Side-chain swaps in a minibinder against FlgN

The target was the FlgN protein of Maledivibacter halophilus: MVDIMENQNIIKKLIHISKEKKALMQNIFDLTNRQRRFLELEKIETVLKQIDLKDKYISEVDELDVKFYTLFNELKKNLAVDSIDKMDVEKYPQMKILKDIVKKILKLTEKIKIVDNQNINMLKQDMDEIRDKLKGVKKGQKATNAYGAYKNQISSMFFDKKK

The starting design was a 67-residue minibinder: MFTEKEIKKILFRLRLQQQDVLFGEDDEEIEPVTEEEEERKEKRKPVRKIRAETFGDLAKWLEKDDE

Predicted structure:
Amino acid sequence: MVDIMENQNIIKKLIHISKEKKALMQNIFDLTNRQRRFLELEKIETVLKQIDLKDKYISEVDELDVKFYTLFNELKKNLAVDSIDKMDVEKYPQMKILKDIVKKILKLTEKIKIVDNQNINMLKQDMDEIRDKLKGVKKGQKATNAYGAYKNQISSMFFDKKK
Amino acid sequence: MFTEKEIKKILFRLRLQQQDVLFGEDDEEIEPVTEEEEERKEKRKPVRKIRAETFGDLAKWLEKDDE
């Protein structure tokens, strides 16, 4: 009885931690989506501020992951299992709730990865364009003005840019 | 408006954050460029290890069919 109640309390704590993590991951996803807009507008200060805010949320997630790790290992120890998939589900039906939340967190992580990759690829393309512009300067052409002017100009004139 | 230096800084930060969010799915090489960037990378390593271990423990359970 006491061992079952202790494990039930651990599972409730894991569920609570996972709900908090899911909310933070949603904030991270929202920031990652907004970041694309600010990358398109090329506002460096705003992009860096959002990167700093995202780091703050990640730090909060780090704290939750440490708590989850500790409690999850305690649960496995109490159940004498090396893998939670061997757990008696009928004894601990709340594990279904935990599983559902963890699955939602993983789906959200995948969504964040997709948007992050889009943002990274946008920047890699911007880097490539700058490097092509510099190659045009080596051919005796000059690049002038800011990066924004480059994006608005005719791309075939890359080697004609003034500096 | 971004200079090449600015883009490199943003890319480093985004790739590092991506590793943090992906929970130990890692890759690697985000080359350290400045001392500040190296400190950021080292600061995150302990938690990435914890996340990777936790995910490894969860994997079989998450693959198990509920229905």
């Amino acid at each position: 009885m006491v061992d079952i109640m202790e494990n039930q309390n651990i599972i409730k704590k894991l569920i609570h931690i996972s709900k908090e993590k899911k909310a933070l991951m949603q904030n991270i996803f929202d920031l990652t989506n907004r970041q694309r807009r600010f990358l398109e507008l090329e506002k460096i200060e705003t992009v860096l501020k959002q990167i700093d805010l995202k780091d703050k949320y990640i730090s909060e997630v780090d704290e939750l992951d440490v708590k989850f790790y500790t409690l999850f290992n305690e649960l496995k120890k109490n159940l004498a299992v090396d893998s939670i998939d061997k757990m008696d589900v009928e004894k601990y039906p709340q594990m279904k709730i935990l599983k559902d939340i963890v699955k939602k967190i993983l789906k959200l992580t995948e969504k964040i990865k997709i948007v992050d990759n889009q943002n990274i690829n946008m920047l890699k393309q911007d880097m490539d364009e700058i490097r092509d512009k510099l190659k045009g300067v080596k051919k005796g052409q000059k690049a002038t003005n800011a990066y924004g002017a480059y994006k608005n100009q005719i791309s075939s004139m890359f080697f004609d840019k003034k500096k | 408006m971004f200079t090449e230096k600015e883009i490199k800084k943003i890319l480093f930060r985004l790739r590092l954050q991506q590793q943090d969010v992906l929970f130990g799915e890692d890759d690697e090489e985000i080359e350290p460029v400045t001392e500040e960037e190296e400190e950021r990378k080292e600061k995150r390593k302990p938690v990435r290890k914890i996340r990777a271990e936790t995910f490894g423990d969860l994997a079989k359970w998450l693959e198990k069919d509920d229905e």

The site ran along the target's helices, mixing nonpolar patches with charged residues. The binder's first helix lay against target I51, I120 and L123, and its second ran past target D62, F72 and V102. All structures and binding outcomes here came from computation, not measurement. Each mutant was compared with the template, the best design up to that point, and every swap names a binder residue.

The first mutant combined F55N and L58A in the second helix, where F55 had packed against target L106, and L58 against target F72 and V102. It came out behind in the prediction. Both new residues only grazed the target, probably being too small to cover this nonpolar patch.

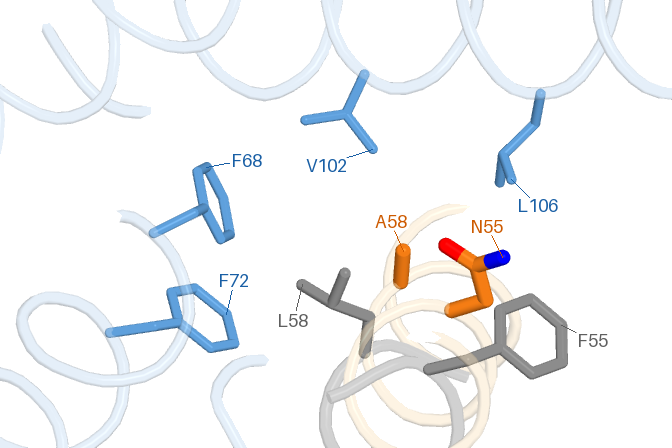
F55N and L58A near target F72, V102 and L106, with old side chains gray, new ones orange and target residues blue. Throughout, dashed lines are the polar contacts of just the one model drawn; the discussion ignores those that don't recur across predictions.

Next, L58A was paired with D20E, at an aspartate resting on target I58. The predicted effect was negative. E20 kept that contact, while A58 lost target F72 and hardly reached V102, again suggesting the cost of a missing leucine.

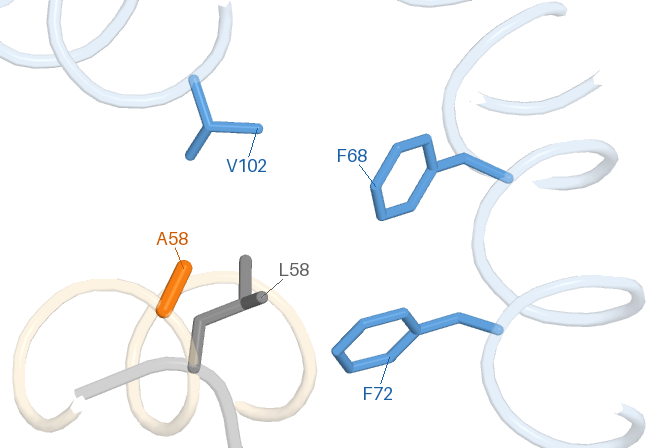
L58A beside target F68, F72 and V102.

M1R and L14K changed the first residue, whose backbone hydrogen-bonded to target E42, and a first-helix leucine touching target I51 and I120. This mutant was a poorer predicted binder. It adopted a different pose, with R1 brushing target K133 and Q153 and K14 finding no stable partner. A charge between two isoleucines may have disfavored the original arrangement.

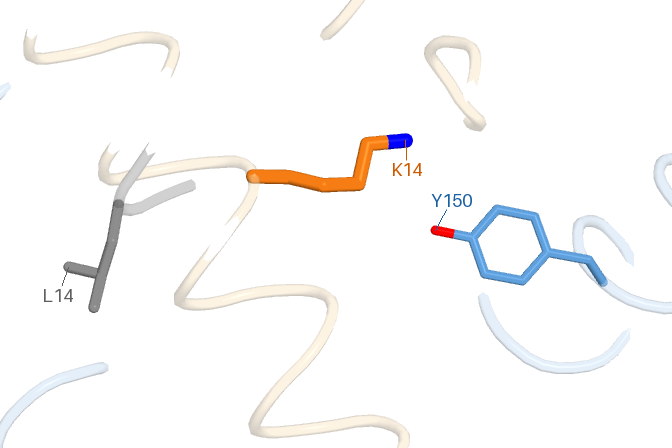
L14K and target Y150, with the old binder laid onto the new pose.

E6N and I50Y replaced residues lying against target I44 and Y69, respectively. The mutant was predicted to bind worse. N6 still touched I44 and Y50 added target V66, although binder M1 lost its hydrogen bond. These contacts offered no clear explanation.

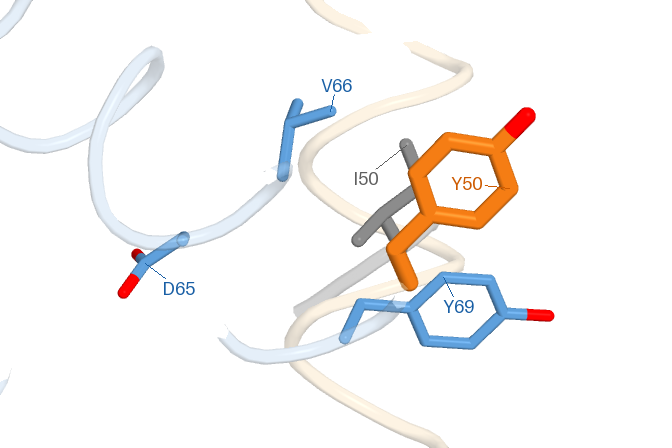
I50Y beside target D65, V66 and Y69.

Q18L and D57E changed one residue in each helix. Q18 had hydrogen-bonded to target N117, while D57 touched target F72 and formed a salt bridge with K76. The pair came out ahead in the prediction and became the template. L18 packed against target K113 and D116, presumably along their carbon portions. E57 kept the old contacts, packed on target I84, and hydrogen-bonded to S83 and the I84 backbone. Its extra methylene plausibly brought that loop within reach, though either swap could have supplied the gain.

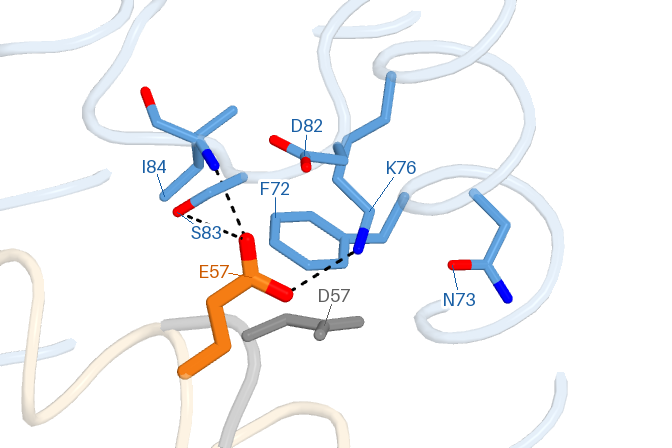
D57E with target F72, K76, S83 and I84.

M1V and T54R followed. The M1 backbone bonded to target E42, and T54 sat against target F68 and F72. The predicted effect was strongly negative. V1 preserved its bond, whereas R54 left F68 for target Y69, kept F72 and hydrogen-bonded to N73. It also placed a positive charge near target K76, a likely source of repulsion.

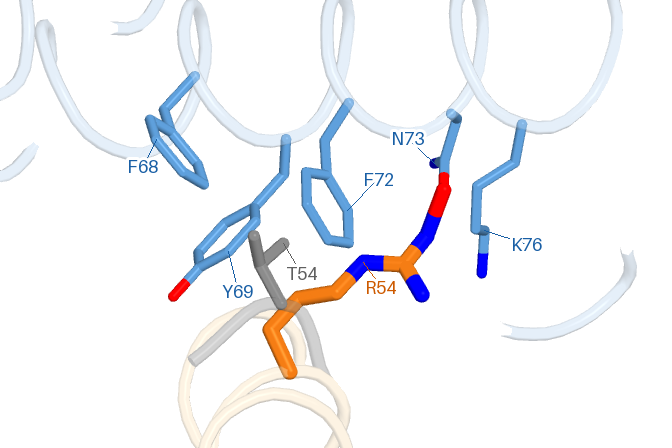
T54R among target F68, Y69, F72, N73 and K76.

T3V altered a loop residue that skimmed target I130, and L18F enlarged the leucine on target K113 and D116. Predicted binding was worse. V3 met target I154 and F18 added I120, but binder M1 and F2 lost their hold on target E42. That disturbance may have outweighed the added packing.

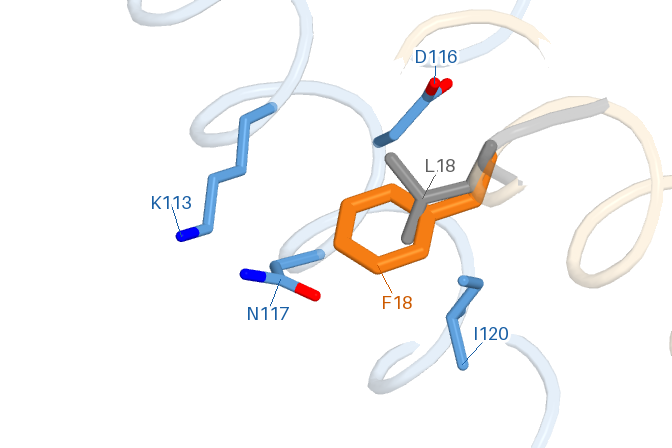
L18F beside target K113, D116 and I120.

In L22S with R44Y, the old leucine touched target K113 and the old arginine formed a salt bridge with target D62. This mutant fell behind in the prediction. S22 still reached K113, but Y44 made only glancing contact with D62, so the lost charge pairing was the likelier cause.

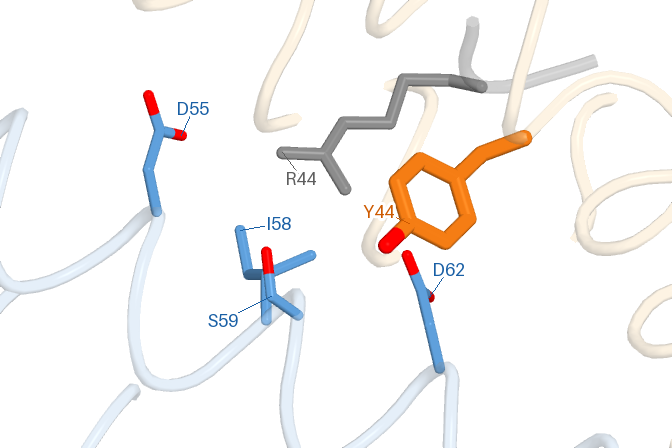
R44Y near target D55, I58 and D62.

L11F and R13K both lay in the first helix. L11 packed against target I120, L123 and K124, while R13 lay on target I51 and bridged to D52 and D55. The result was a far poorer predicted binder. F11 kept the same neighbors and K13 kept I51, but the salt bridges vanished. Lysine retained the charge, yet apparently could not replace arginine's longer reach and broad guanidinium group.

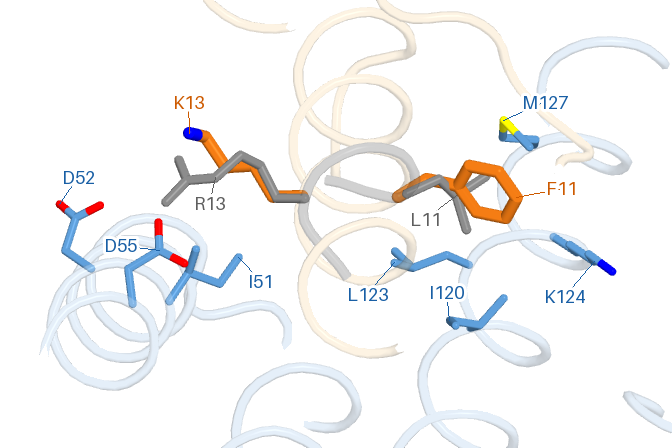
L11F and R13K with target I51, D52, D55, I120 and L123.

L18P and E53R replaced the leucine on target K113 and D116 and a glutamate at the fringe of target Y69. Together their predicted effect was negative. P18 retained only D116, and R53 had no lasting contact. Proline lacks a backbone amide hydrogen and may also have strained the helix.

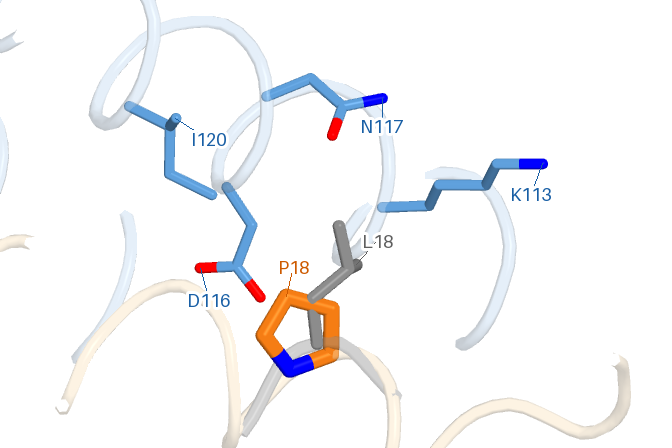
L18P beside target K113, D116 and I120.

E6M and I10F changed two residues touching target I44, with I10 also meeting V47 and L123. The mutant was predicted to bind worse. M6 disengaged, and F10 traded I44 for target L48 and I51. Binder M1 and F2 lost contacts too, suggesting that this end of the binder had been displaced.

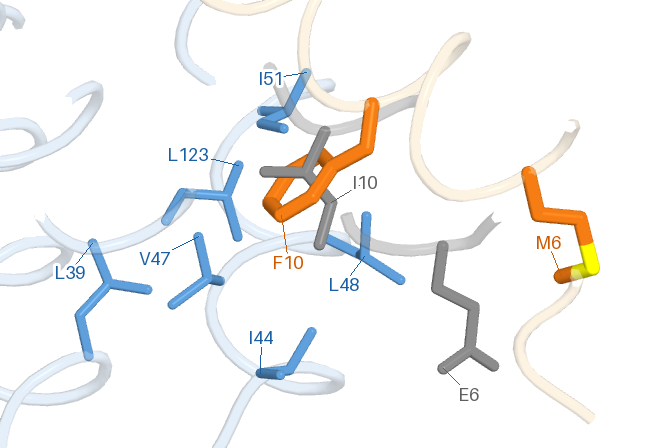
E6M and I10F near target I44, V47, L48, I51 and L123.

R13N and F55R came next. R13 bridged to target D52 and D55, and F55 in this template packed against target K21 and V102. The prediction put the mutant behind. N13 kept only target I51, while R55 moved to target L106 and paired with E110. That new salt bridge seemingly could not repay the lost bridges and aromatic packing.

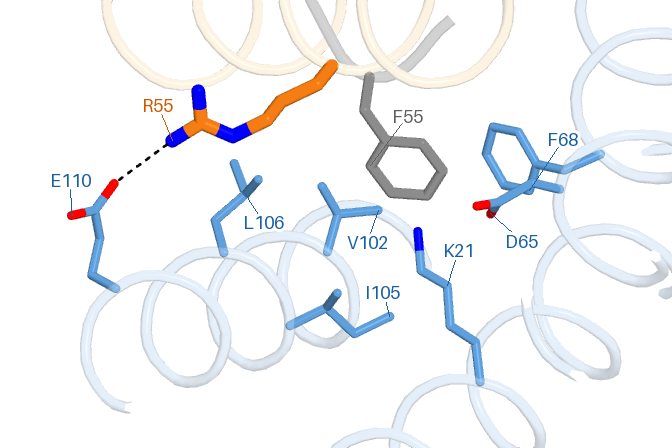
F55R with target K21, V102, L106 and E110.

I7W and I50F introduced rings where I7 had touched target L123, D126 and M127, and I50 target Y69. This was a poorer predicted binder. W7 added target I130 and F50 added V66, but binder M1, F2 and E4 each gave up contact. The tryptophan may have crowded its neighbors, and once more an aromatic at 50 had reached farther without an overall gain.

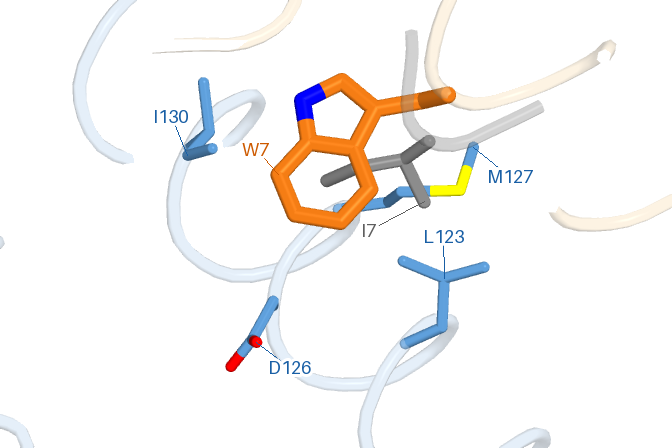
I7W against target L123, D126, M127 and I130.

R13E and F55P revisited the arginine paired with target D52 and D55 and the ring on target K21 and V102. The mutant came out far behind in the prediction. E13 kept I51 but lost the bridges, and P55 held no steady contact. An acid beside acids and a proline within a helix could each have done damage.

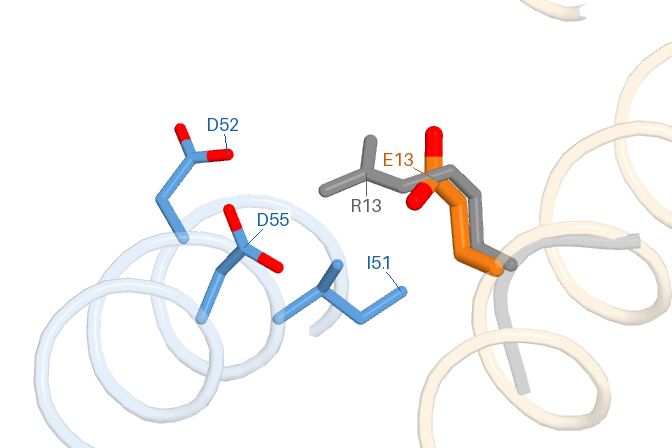
R13E beside target I51, D52 and D55.

L14S and Q17Y changed the leucine on target I51 and I120 and a glutamine that touched target K54 and I58 and hydrogen-bonded to D55 and the I51 backbone. The predicted effect was negative. S14 only brushed its surroundings, and Y17 packed on I51, D55 and I58 without the hydrogen bonds. Both nonpolar filling and polar pairing appeared to suffer.

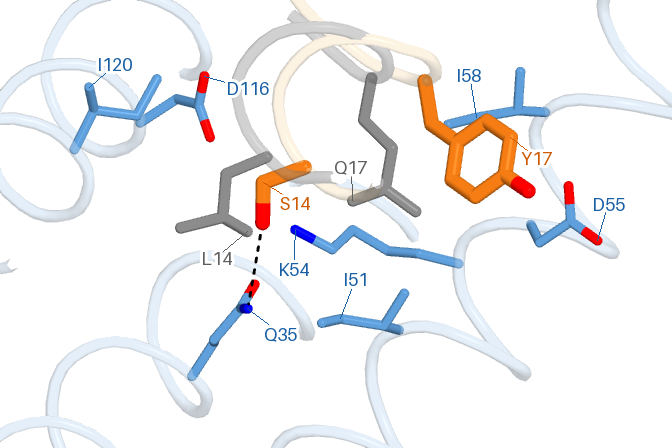
L14S and Q17Y near target I51, K54, D55, I58 and I120.

R44Y returned alongside R51W. Both arginines formed salt bridges with target D62, and R51 also paired with target D65 while lying near K21. Predicted binding was much worse. Y44 grazed target S59 and D62, and W51 packed on K21 and D65. Leaving the acidic patch without these partners probably cost more than any relief from repulsion with K21.

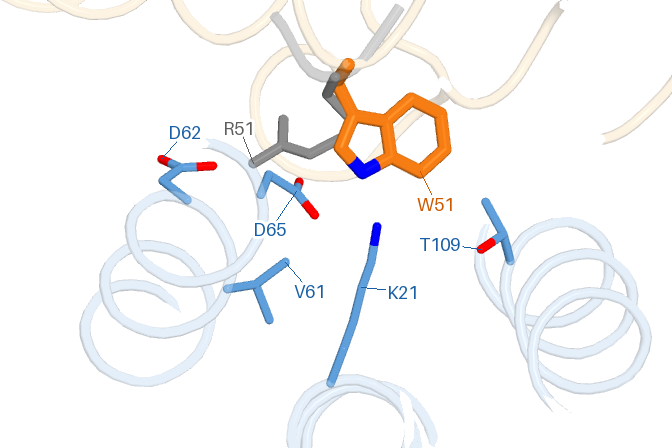
R51W with target K21, D62 and D65.

E4D shortened a glutamate that touched target M127 and paired with R131, while L11M replaced the leucine on target I120, L123 and K124. The mutant ended up behind in the prediction. D4 kept its salt bridge but lost M127, and M11 exchanged I120 for M127. Even these conservative swaps may have loosened the fit.

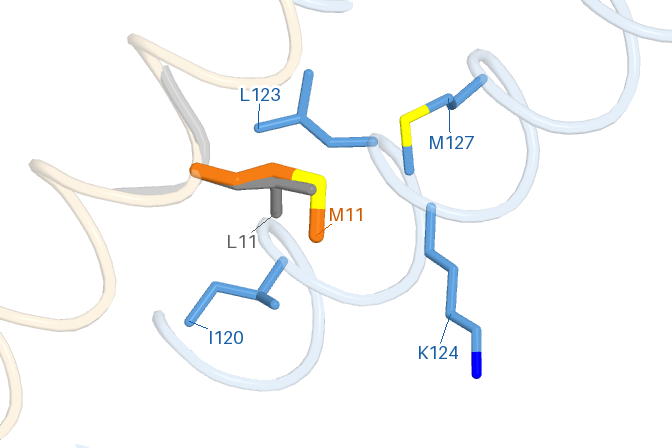
L11M among target I120, L123, K124 and M127.

L14I and V47F changed the leucine on target I51 and I120 and a second-helix valine touching target D62. This mutant was predicted to bind better and became the template. I14 kept I120 and exchanged I51 for target Q35, while F47 extended across D62 to target V66. Position 14 stayed nonpolar, unlike with lysine or serine, and the ring probably covered more surface, but their contributions could not be separated.

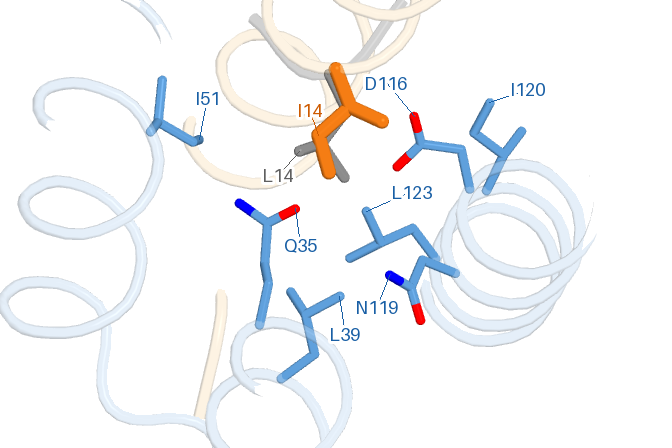
L14I near target Q35, I51 and I120.

R15Q and L62I replaced an arginine lying on target I120 and a leucine touching target K99, V102 and K103. The prediction was essentially unchanged, so the template stayed. Both new residues kept the same partners, suggesting that these contacts needed neither arginine's charge nor leucine's exact branching.

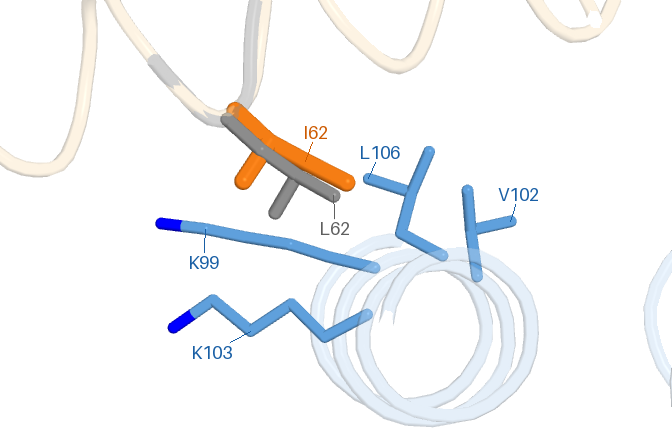
L62I beside target K99, V102 and K103.

The best design overall carried L14I, Q18L, V47F and D57E, and was a far better predicted binder than the start, with a confidently modelled interface: MFTEKEIKKILFRIRLQLQDVLFGEDDEEIEPVTEEEEERKEKRKPFRKIRAETFGELAKWLEKDDE

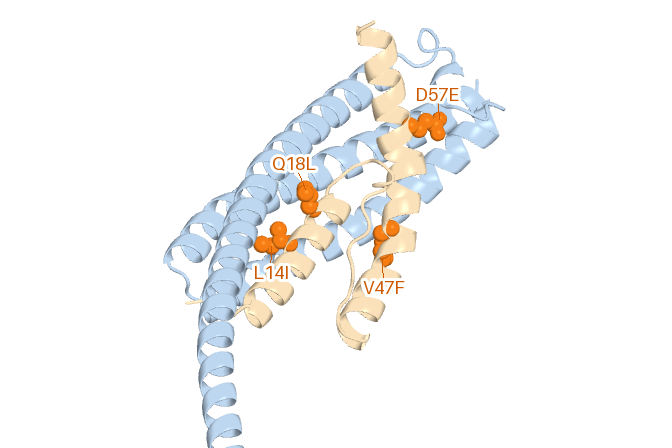
The final complex, with the target pale blue, the binder pale orange and the changed side chains as orange spheres.

For this target, the predictions favor nonpolar packing interleaved with well-placed charges, though paired swaps leave each residue's share uncertain. On the binder's first helix, they favor aliphatic side chains at 7, 10, 11, 14 and 18, along the target surface formed by V47, K113, I120 and L123. They also favor R13 facing target D52 and D55, and Q17 for its hydrogen bonds.

On the second helix, they favor R44 and R51 against target D62 and D65, a ring at 47 reaching target V66, and binder T54, F55 and L58 around target F68, F72 and V102. Glutamate suits 57, where it meets target K76, S83 and I84. Binder W61 packed near target I84 and M95 but was never varied.

The predictions argue against replacing the arginines at 13, 44 and 51, even with lysine at 13. They also disfavor proline within the helices, a positive charge at 54, and small or polar residues at 14, 55 and 58. Extra bulk was no general remedy, since mutants with rings at 7, 10, 11, 17, 18 or 50 all came out behind in the prediction.